A tyrosine on one of the target's helices was the most distinctive residue of this site, offering a partner both an aromatic ring to lean on and a hydroxyl for hydrogen bonding. The target was topoisomerase II from an unclassified Cellvibrionales bacterium, possibly just one domain of it, and the binder was an antibody Fv. Every structure and binding effect I describe was predicted by computation, and none was measured.

Here is the target: MPFAIFSLSISEHQTRTFYAAQYNRVRVVAENGQTISLPWEVFKPFVTQDGISGKFAVYFDAHGKFKELKRIE

And here is the starting antibody: VH: EVQLQQSGTVLARPGTSVKMSCKASGYTFTNYFMHWVKQRPGQGLEWIGSIFPGTGNTNYKQKFKGKAKLTAVTSASTAYMEVNSLTNEDSAVYYCTRDSLRADFYYWGQGTLVTVSA VL: DIQMTQTTSSLSASLGDRVTIGCRASQDIYKFVNWYQQKPDGAVRLLIYYADRLESGVPSRFSGSGSGTHFSLTISNLEQEDIGTYFCHQYYSPSTTFGSGTKLEIK

Backbone model:
Amino acid sequence: MPFAIFSLSISEHQTRTFYAAQYNRVRVVAENGQTISLPWEVFKPFVTQDGISGKFAVYFDAHGKFKELKRIE
Amino acid sequence: EVQLQQSGTVLARPGTSVKMSCKASGYTFTNYFMHWVKQRPGQGLEWIGSIFPGTGNTNYKQKFKGKAKLTAVTSASTAYMEVNSLTNEDSAVYYCTRDSLRADFYYWGQGTLVTVSA
Amino acid sequence: DIQMTQTTSSLSASLGDRVTIGCRASQDIYKFVNWYQQKPDGAVRLLIYYADRLESGVPSRFSGSGSGTHFSLTISNLEQEDIGTYFCHQYYSPSTTFGSGTKLEIK
Repeated sequence: MPFAIFSLSISEHQTRTFYAAQYNRVRVVAENGQTISLPWEVFKPFVTQDGISGKFAVYFDAHGKFKELKRIE
Repeated sequence: EVQLQQSGTVLARPGTSVKMSCKASGYTFTNYFMHWVKQRPGQGLEWIGSIFPGTGNTNYKQKFKGKAKLTAVTSASTAYMEVNSLTNEDSAVYYCTRDSLRADFYYWGQGTLVTVSA
Repeated sequence: DIQMTQTTSSLSASLGDRVTIGCRASQDIYKFVNWYQQKPDGAVRLLIYYADRLESGVPSRFSGSGSGTHFSLTISNLEQEDIGTYFCHQYYSPSTTFGSGTKLEIK
């Protein structure tokens, strides 16, 4: 499976909690029902003053290793 | 407007300590890590460590553990760095810089020059 | 610690030139690289974040590229104000590191 799609909405408060702790993982449920755990670090580029909100595509290599996270909406 | 105002030039003797300050304004001081960066003359930028003023938690580059001490006084919106047991190798400009939730160093202080000489 | 290597310590170029400054990470750090400019007076400015995103207010003649272990900063149409030293910076780990810097002088 090369990718999965999920929607995410993290409040400004939750974003600051992840920021302050520095080593958290974010658990999301993809549109196909799959639960995916990603390190907080991969979401940092998408942070705004209002937190994180959007629809994302996460890509994996053939061995299931994280490859890329893209915002698609 | 975010501003980081650092304390003035220090002339120090070997074996002593120096404590320098970084006064923050224009944002909620307790909500962001403050970082410290060393630059020796003619050399690059070297990260020393960071402090989260909201909790007082610190992180240090290994070589600076026990050498630098980071503190913050939240009522004064001021971060401090103390460098002990000064040698010529500690002669440098020291910057404070605030990171962001995006993990970049957009805001920088003007630097504090420390000169260590016998 | 993750080492960031800038092999070229200094460059001399002419106004209007295109220059490219390279940076190599000691391990795969995906796109967790920023680029900074330090002016001769010591002032430091963020240019590029997340390897290839241009910071607001930075001229479009600056661009970044790369992923994994190899990263570059390109300056097109070099201007006098571009004099300074350029640093790559990894934030893949909380123990963040800078490259050694590439000094840019204009003939």

Residues are numbered sequentially along each chain, without an antibody numbering scheme. That tyrosine was the target's Y19, and at the start heavy-chain F33, F52, D99 and L101 surrounded it. The light chain lay over the target's E41, V42, P45, F66 and E68. A script chose the mutations, each time working from the best design so far, which I'll call the baseline.

Once heavy-chain N31S and F33D were adopted, the binder was predicted to bind more loosely. N31 had touched the target's R16 and made a backbone hydrogen bond to it, while F33 had rested against Y19 and Q22. The variant could not be placed reliably, so its contacts were unknown. Swapping a ring for a small charged group plausibly hurt, though the serine may have contributed.

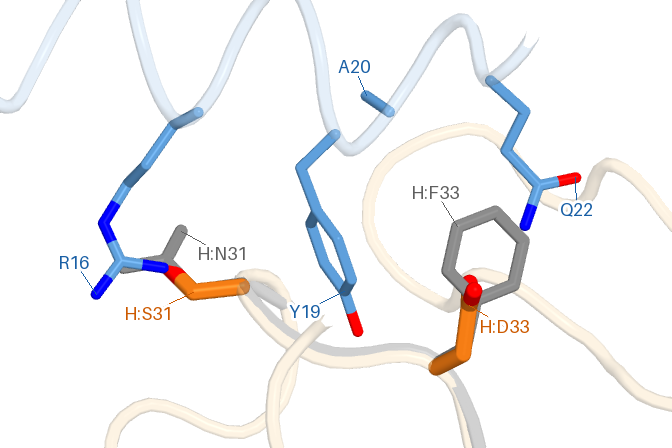
Heavy-chain N31S and F33D are overlaid on the earlier pose near target R16, Y19, A20 and Q22, with old side chains gray, new ones orange and target residues blue. The close-ups each come from a single predicted structure, whose polar contacts are dashed; some don't hold up in repeat predictions, and the text doesn't count them.

Adding heavy-chain Y32D and light-chain Y92H was expected to make binding weaker. Y32 had hydrogen-bonded to the target's R16, and Y92 had only grazed its E41. You might imagine aspartate pairing with that arginine, but no trustworthy pose emerged to support the idea. The starting antibody remained the baseline.

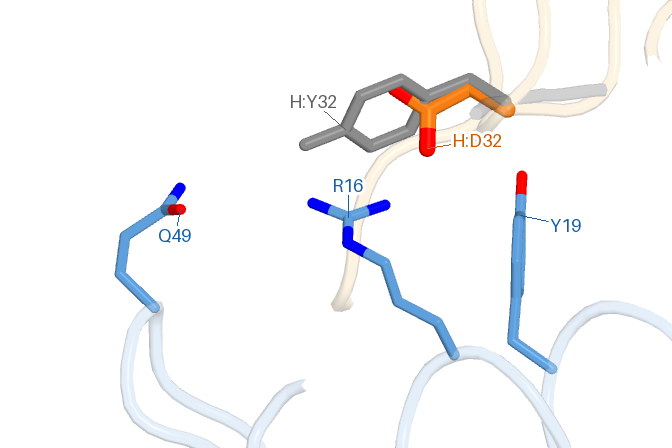
Heavy-chain Y32D is overlaid on the earlier pose beside target R16, Y19 and Q49.

With heavy-chain F33L and F52L, the modelled binder gripped the target worse. Both rings had lain against the target's Y19, with F52 also covering A20, and the leucine version found no convincing placement. Leucine is hydrophobic too, so I suspect that a flat aromatic face mattered at one or both positions.

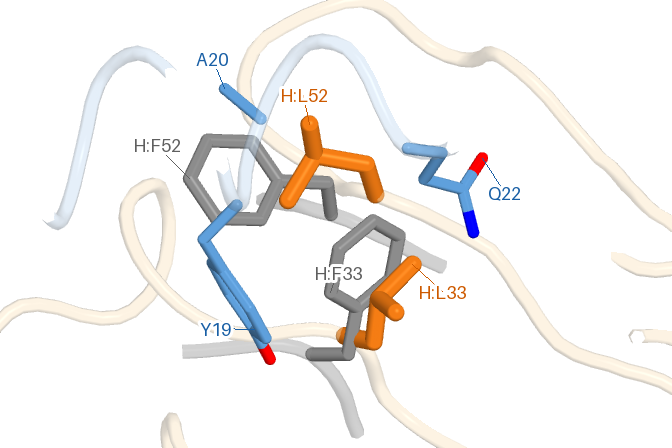
Heavy-chain F33L and F52L are shown with target Y19, A20 and Q22.

When the binder took on heavy-chain A103G and light-chain F32L, its predicted engagement was enhanced. Both side chains shrank. Glycine hardly reached the target's K44, where alanine had nestled, and leucine kept the contact with E41 but lost V42. Meanwhile light-chain Y30 picked up the target's V42, and light-chain P94 met its Q22. Perhaps less bulk let the neighbors settle closer. The pair became the baseline, with no way to divide the credit.

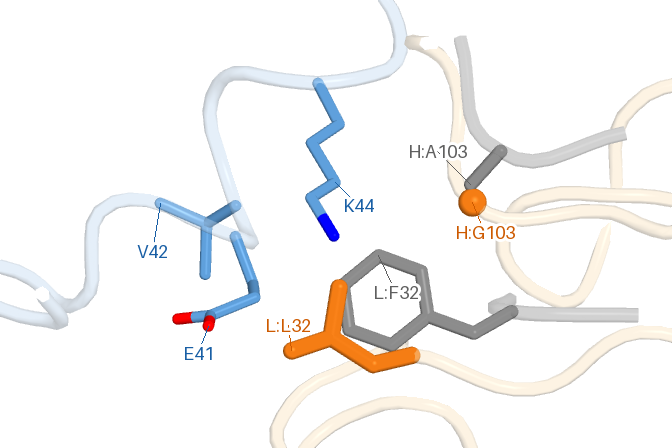
Light-chain F32L and heavy-chain A103G appear beside target E41, V42 and K44.

With heavy-chain L101F and light-chain Y50S, the binder held the target less firmly in the model. Phenylalanine touched the same target residues as leucine had: R16, Y19 and V47. Serine kept the target's P45 but gave up the tyrosine's contact with V42 and its hydrogen bond to that backbone. New contacts from light-chain L32 and Y91 apparently did not compensate. The missing tyrosine was the visible loss, but the pairing left the cause open.

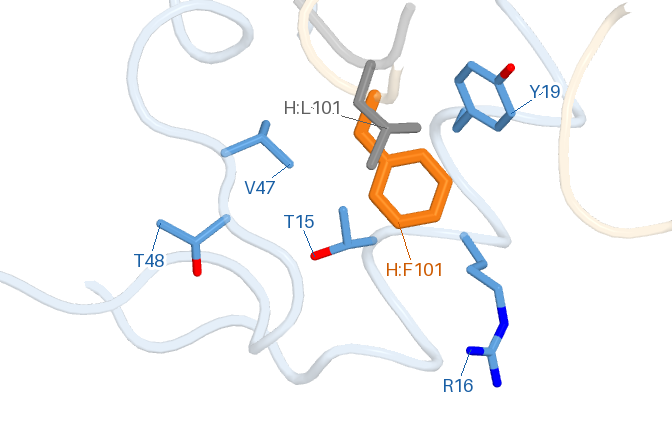
Heavy-chain L101F is shown among target R16, Y19 and V47.

Once light-chain P94Y was introduced, computed binding loosened. Tyrosine lay against the target's Q22 just as proline had, but light-chain Y30 lost touch with V42. Proline restricts the backbone, so replacing it may have unsettled CDR-L3 and its neighbors.

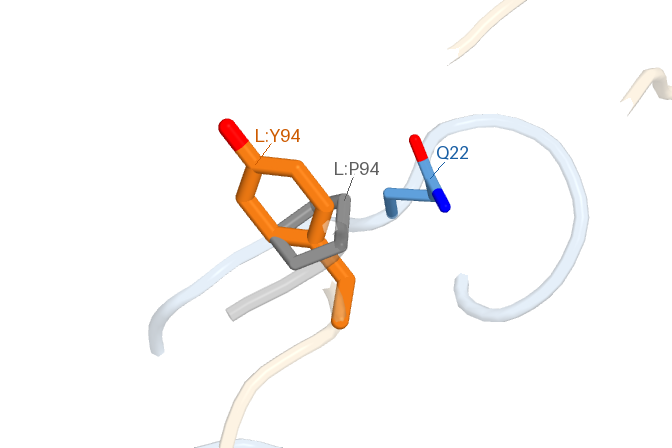
Light-chain P94Y appears next to target Q22.

Adding heavy-chain Y32A was predicted to make binding far weaker. Alanine could not supply the tyrosine's hydrogen bond to the target's R16, and the complex no longer had a dependable pose. Taken with the earlier aspartate, this suggested that the position needed the tyrosine's reach or bulk.

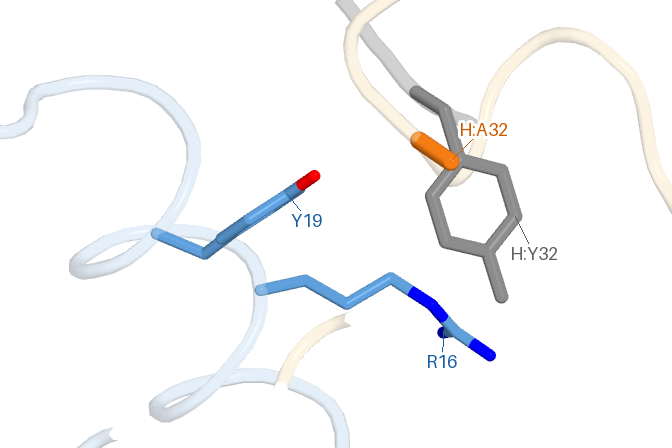
Heavy-chain Y32A is shown with target R16 and Y19.

With heavy-chain N57R and D104K, the binder was computed to grip the target better. N57 had made no lasting contact, whereas the longer arginine lay along the target's Q22 and hydrogen-bonded to it. Position 104 stayed off the target before and after, but nearby heavy-chain R102 gained a hydrogen bond to the target's V47 backbone. The charge reversal may have rearranged CDR-H3, so either mutation could have helped. Both joined the baseline.

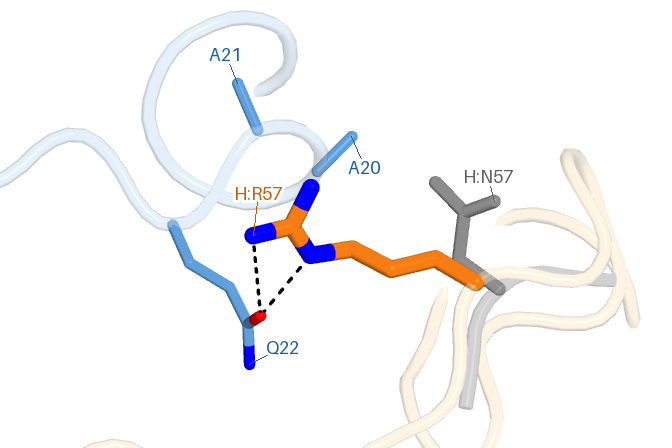
Heavy-chain N57R is drawn beside target A20, A21 and Q22.

When this new baseline took on light-chain P94Y, its modelled engagement was impaired. The tyrosine kept proline's contact with the target's Q22 and added hydrogen bonds to E41 and to the backbone of Q22 and Y23. Those contacts did not explain the result, and again I could only suspect the loss of proline's rigidity.

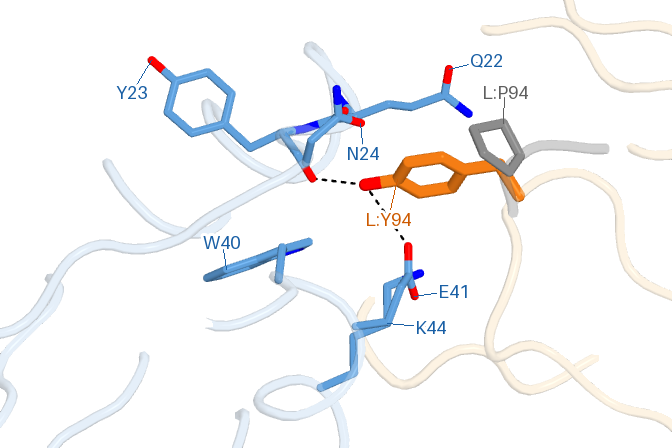
Light-chain P94Y is shown with target Q22, Y23 and E41.

With heavy-chain R57N and L101F, the binder was predicted to hold the target much less firmly. Back as asparagine, position 57 lost the target's Q22 and merely brushed A20. Phenylalanine kept R16 but lost Y19 and V47. Heavy-chain R102 and light-chain L32 and Y91 also lost contacts, although heavy-chain N31 gained a hydrogen bond to the target's R16. The larger ring may have crowded the interface, but its effect could not be separated from removing the arginine.

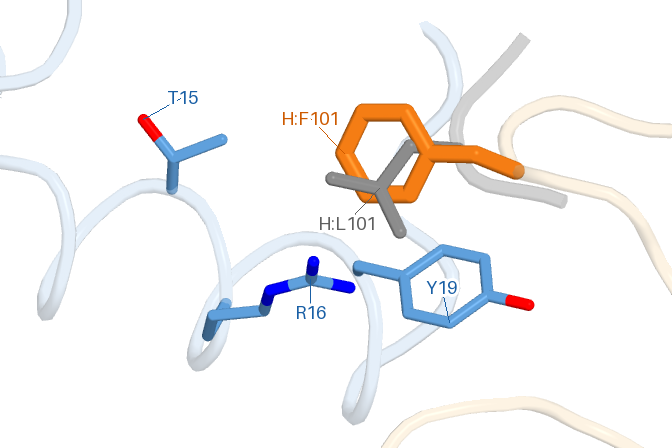
Heavy-chain L101F appears near target T15, R16 and Y19, with the old binder laid onto the new pose.

Once heavy-chain R57W and light-chain L32N were adopted, the binder was expected to bind far more loosely. Arginine had bonded to the target's Q22, leucine had covered E41 and V42, and the variant yielded no credible pose. Tryptophan lacks arginine's flexibility, and polar asparagine is a poor partner for valine, so either could have been responsible.

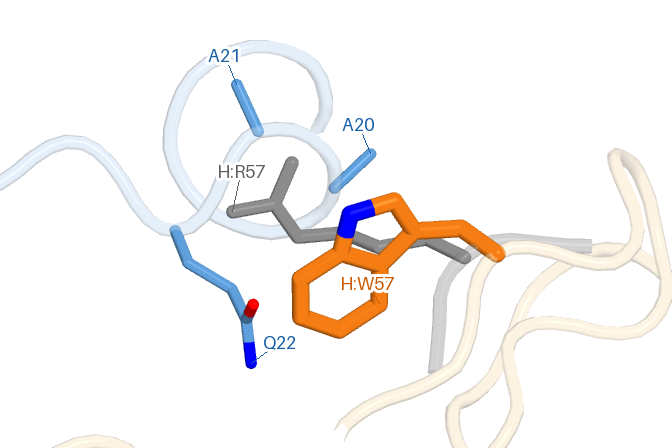
Heavy-chain R57W is overlaid on the earlier pose by target A20, A21 and Q22.

Adding light-chain P94E made predicted binding much weaker. Proline had sat against the target's Q22, and with glutamate the binder's placement became uncertain. An aromatic and an acidic replacement had now both fallen short, consistent with proline shaping this loop.

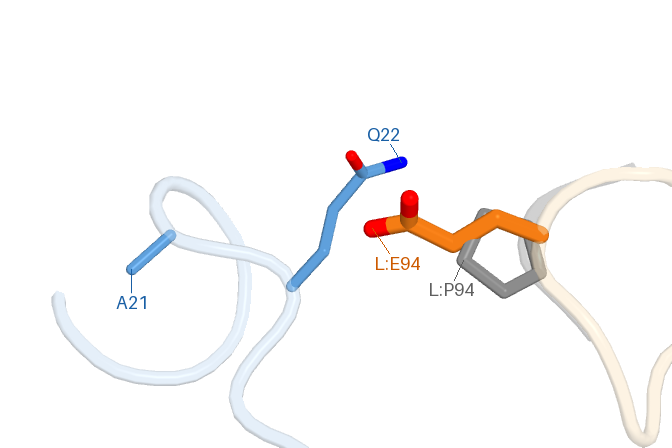
Light-chain P94E is overlaid on the earlier pose near target A21 and Q22.

With heavy-chain F52I, the modelled binder gripped the target far worse. The ring had covered the target's Y19 and A20, and isoleucine gave no reliable pose. This time the position changed alone, strengthening the inference that a branched aliphatic side chain could not stand in for the ring.

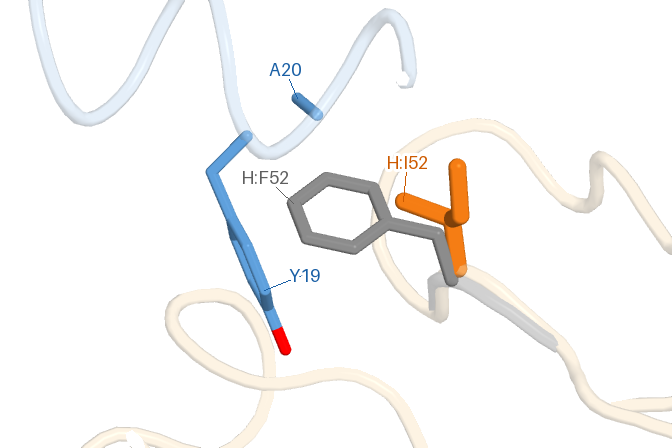
Heavy-chain F52I is overlaid on the earlier pose against target Y19 and A20.

When the binder took on light-chain I29V, its computed engagement was enhanced. Neither side chain made steady contact with the target, so the effect was presumably indirect. Light-chain Y50 regained its contact and backbone hydrogen bond with the target's V42, although light-chain D52 came near the similarly charged E68. A slightly smaller residue may have let the loops settle differently. This became the baseline.

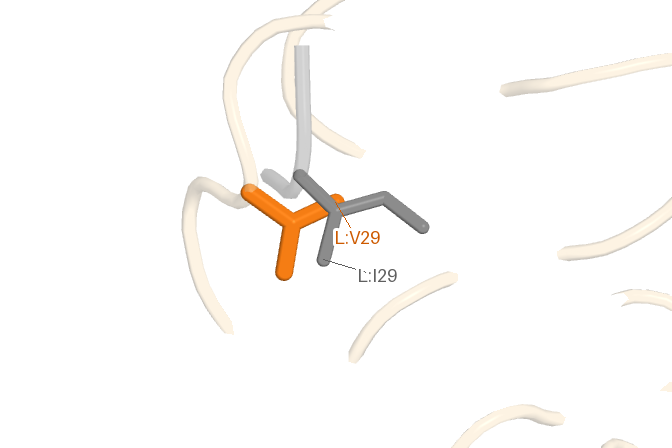
Light-chain I29V is shown, with no target residue close enough to draw.

With light-chain Y30E, the binder held the target much less firmly in the prediction. Tyrosine had spread across the target's P39, V42 and F66, and the glutamate variant could not be positioned with confidence. That hydrophobic patch was probably a poor home for a charge.

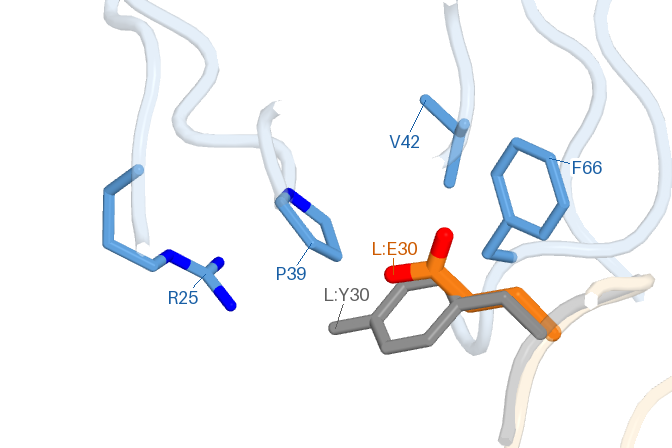
Light-chain Y30E is overlaid on the earlier pose among target R25, P39, V42 and F66.

The best design overall therefore carried heavy-chain N57R, A103G and D104K with light-chain I29V and F32L. It was predicted to bind far better than the start, with moderate confidence in its interface.

Here is its sequence: VH: EVQLQQSGTVLARPGTSVKMSCKASGYTFTNYFMHWVKQRPGQGLEWIGSIFPGTGRTNYKQKFKGKAKLTAVTSASTAYMEVNSLTNEDSAVYYCTRDSLRGKFYYWGQGTLVTVSA VL: DIQMTQTTSSLSASLGDRVTIGCRASQDVYKLVNWYQQKPDGAVRLLIYYADRLESGVPSRFSGSGSGTHFSLTISNLEQEDIGTYFCHQYYSPSTTFGSGTKLEIK

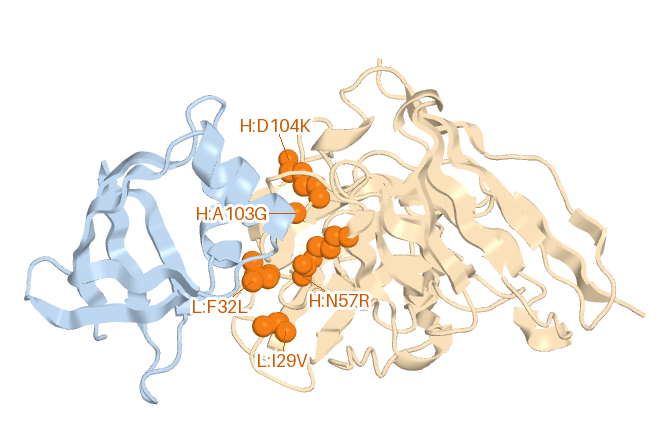
The whole final complex shows the target in pale blue and the binder in pale orange, with side chains that differ from the start as orange spheres.

So what did this target want? Around its Y19, the predictions favored aromatic rings at heavy-chain 52 and probably 33, alongside D99 as a hydrogen-bond partner and leucine at 101. They also favored heavy-chain Y32, although it was not among the final contacts. At the target's Q22, they favored light-chain P94 and a long hydrogen-bond donor, heavy-chain R57, which arrived together with K104.

Over the target's P39, V42, P45 and F66, the preferred designs kept light-chain Y30 and Y50 and the hydrophobic L32, while light-chain K31 formed a salt bridge with the target's E68. Smaller residues were favored at light-chain 29 and, as a pair, at light-chain 32 and heavy-chain 103. The predictions argued against stripping the rings from heavy-chain 32 and 52, putting a charge on the hydrophobic patch, or trading light-chain P94 for extra hydrogen bonds.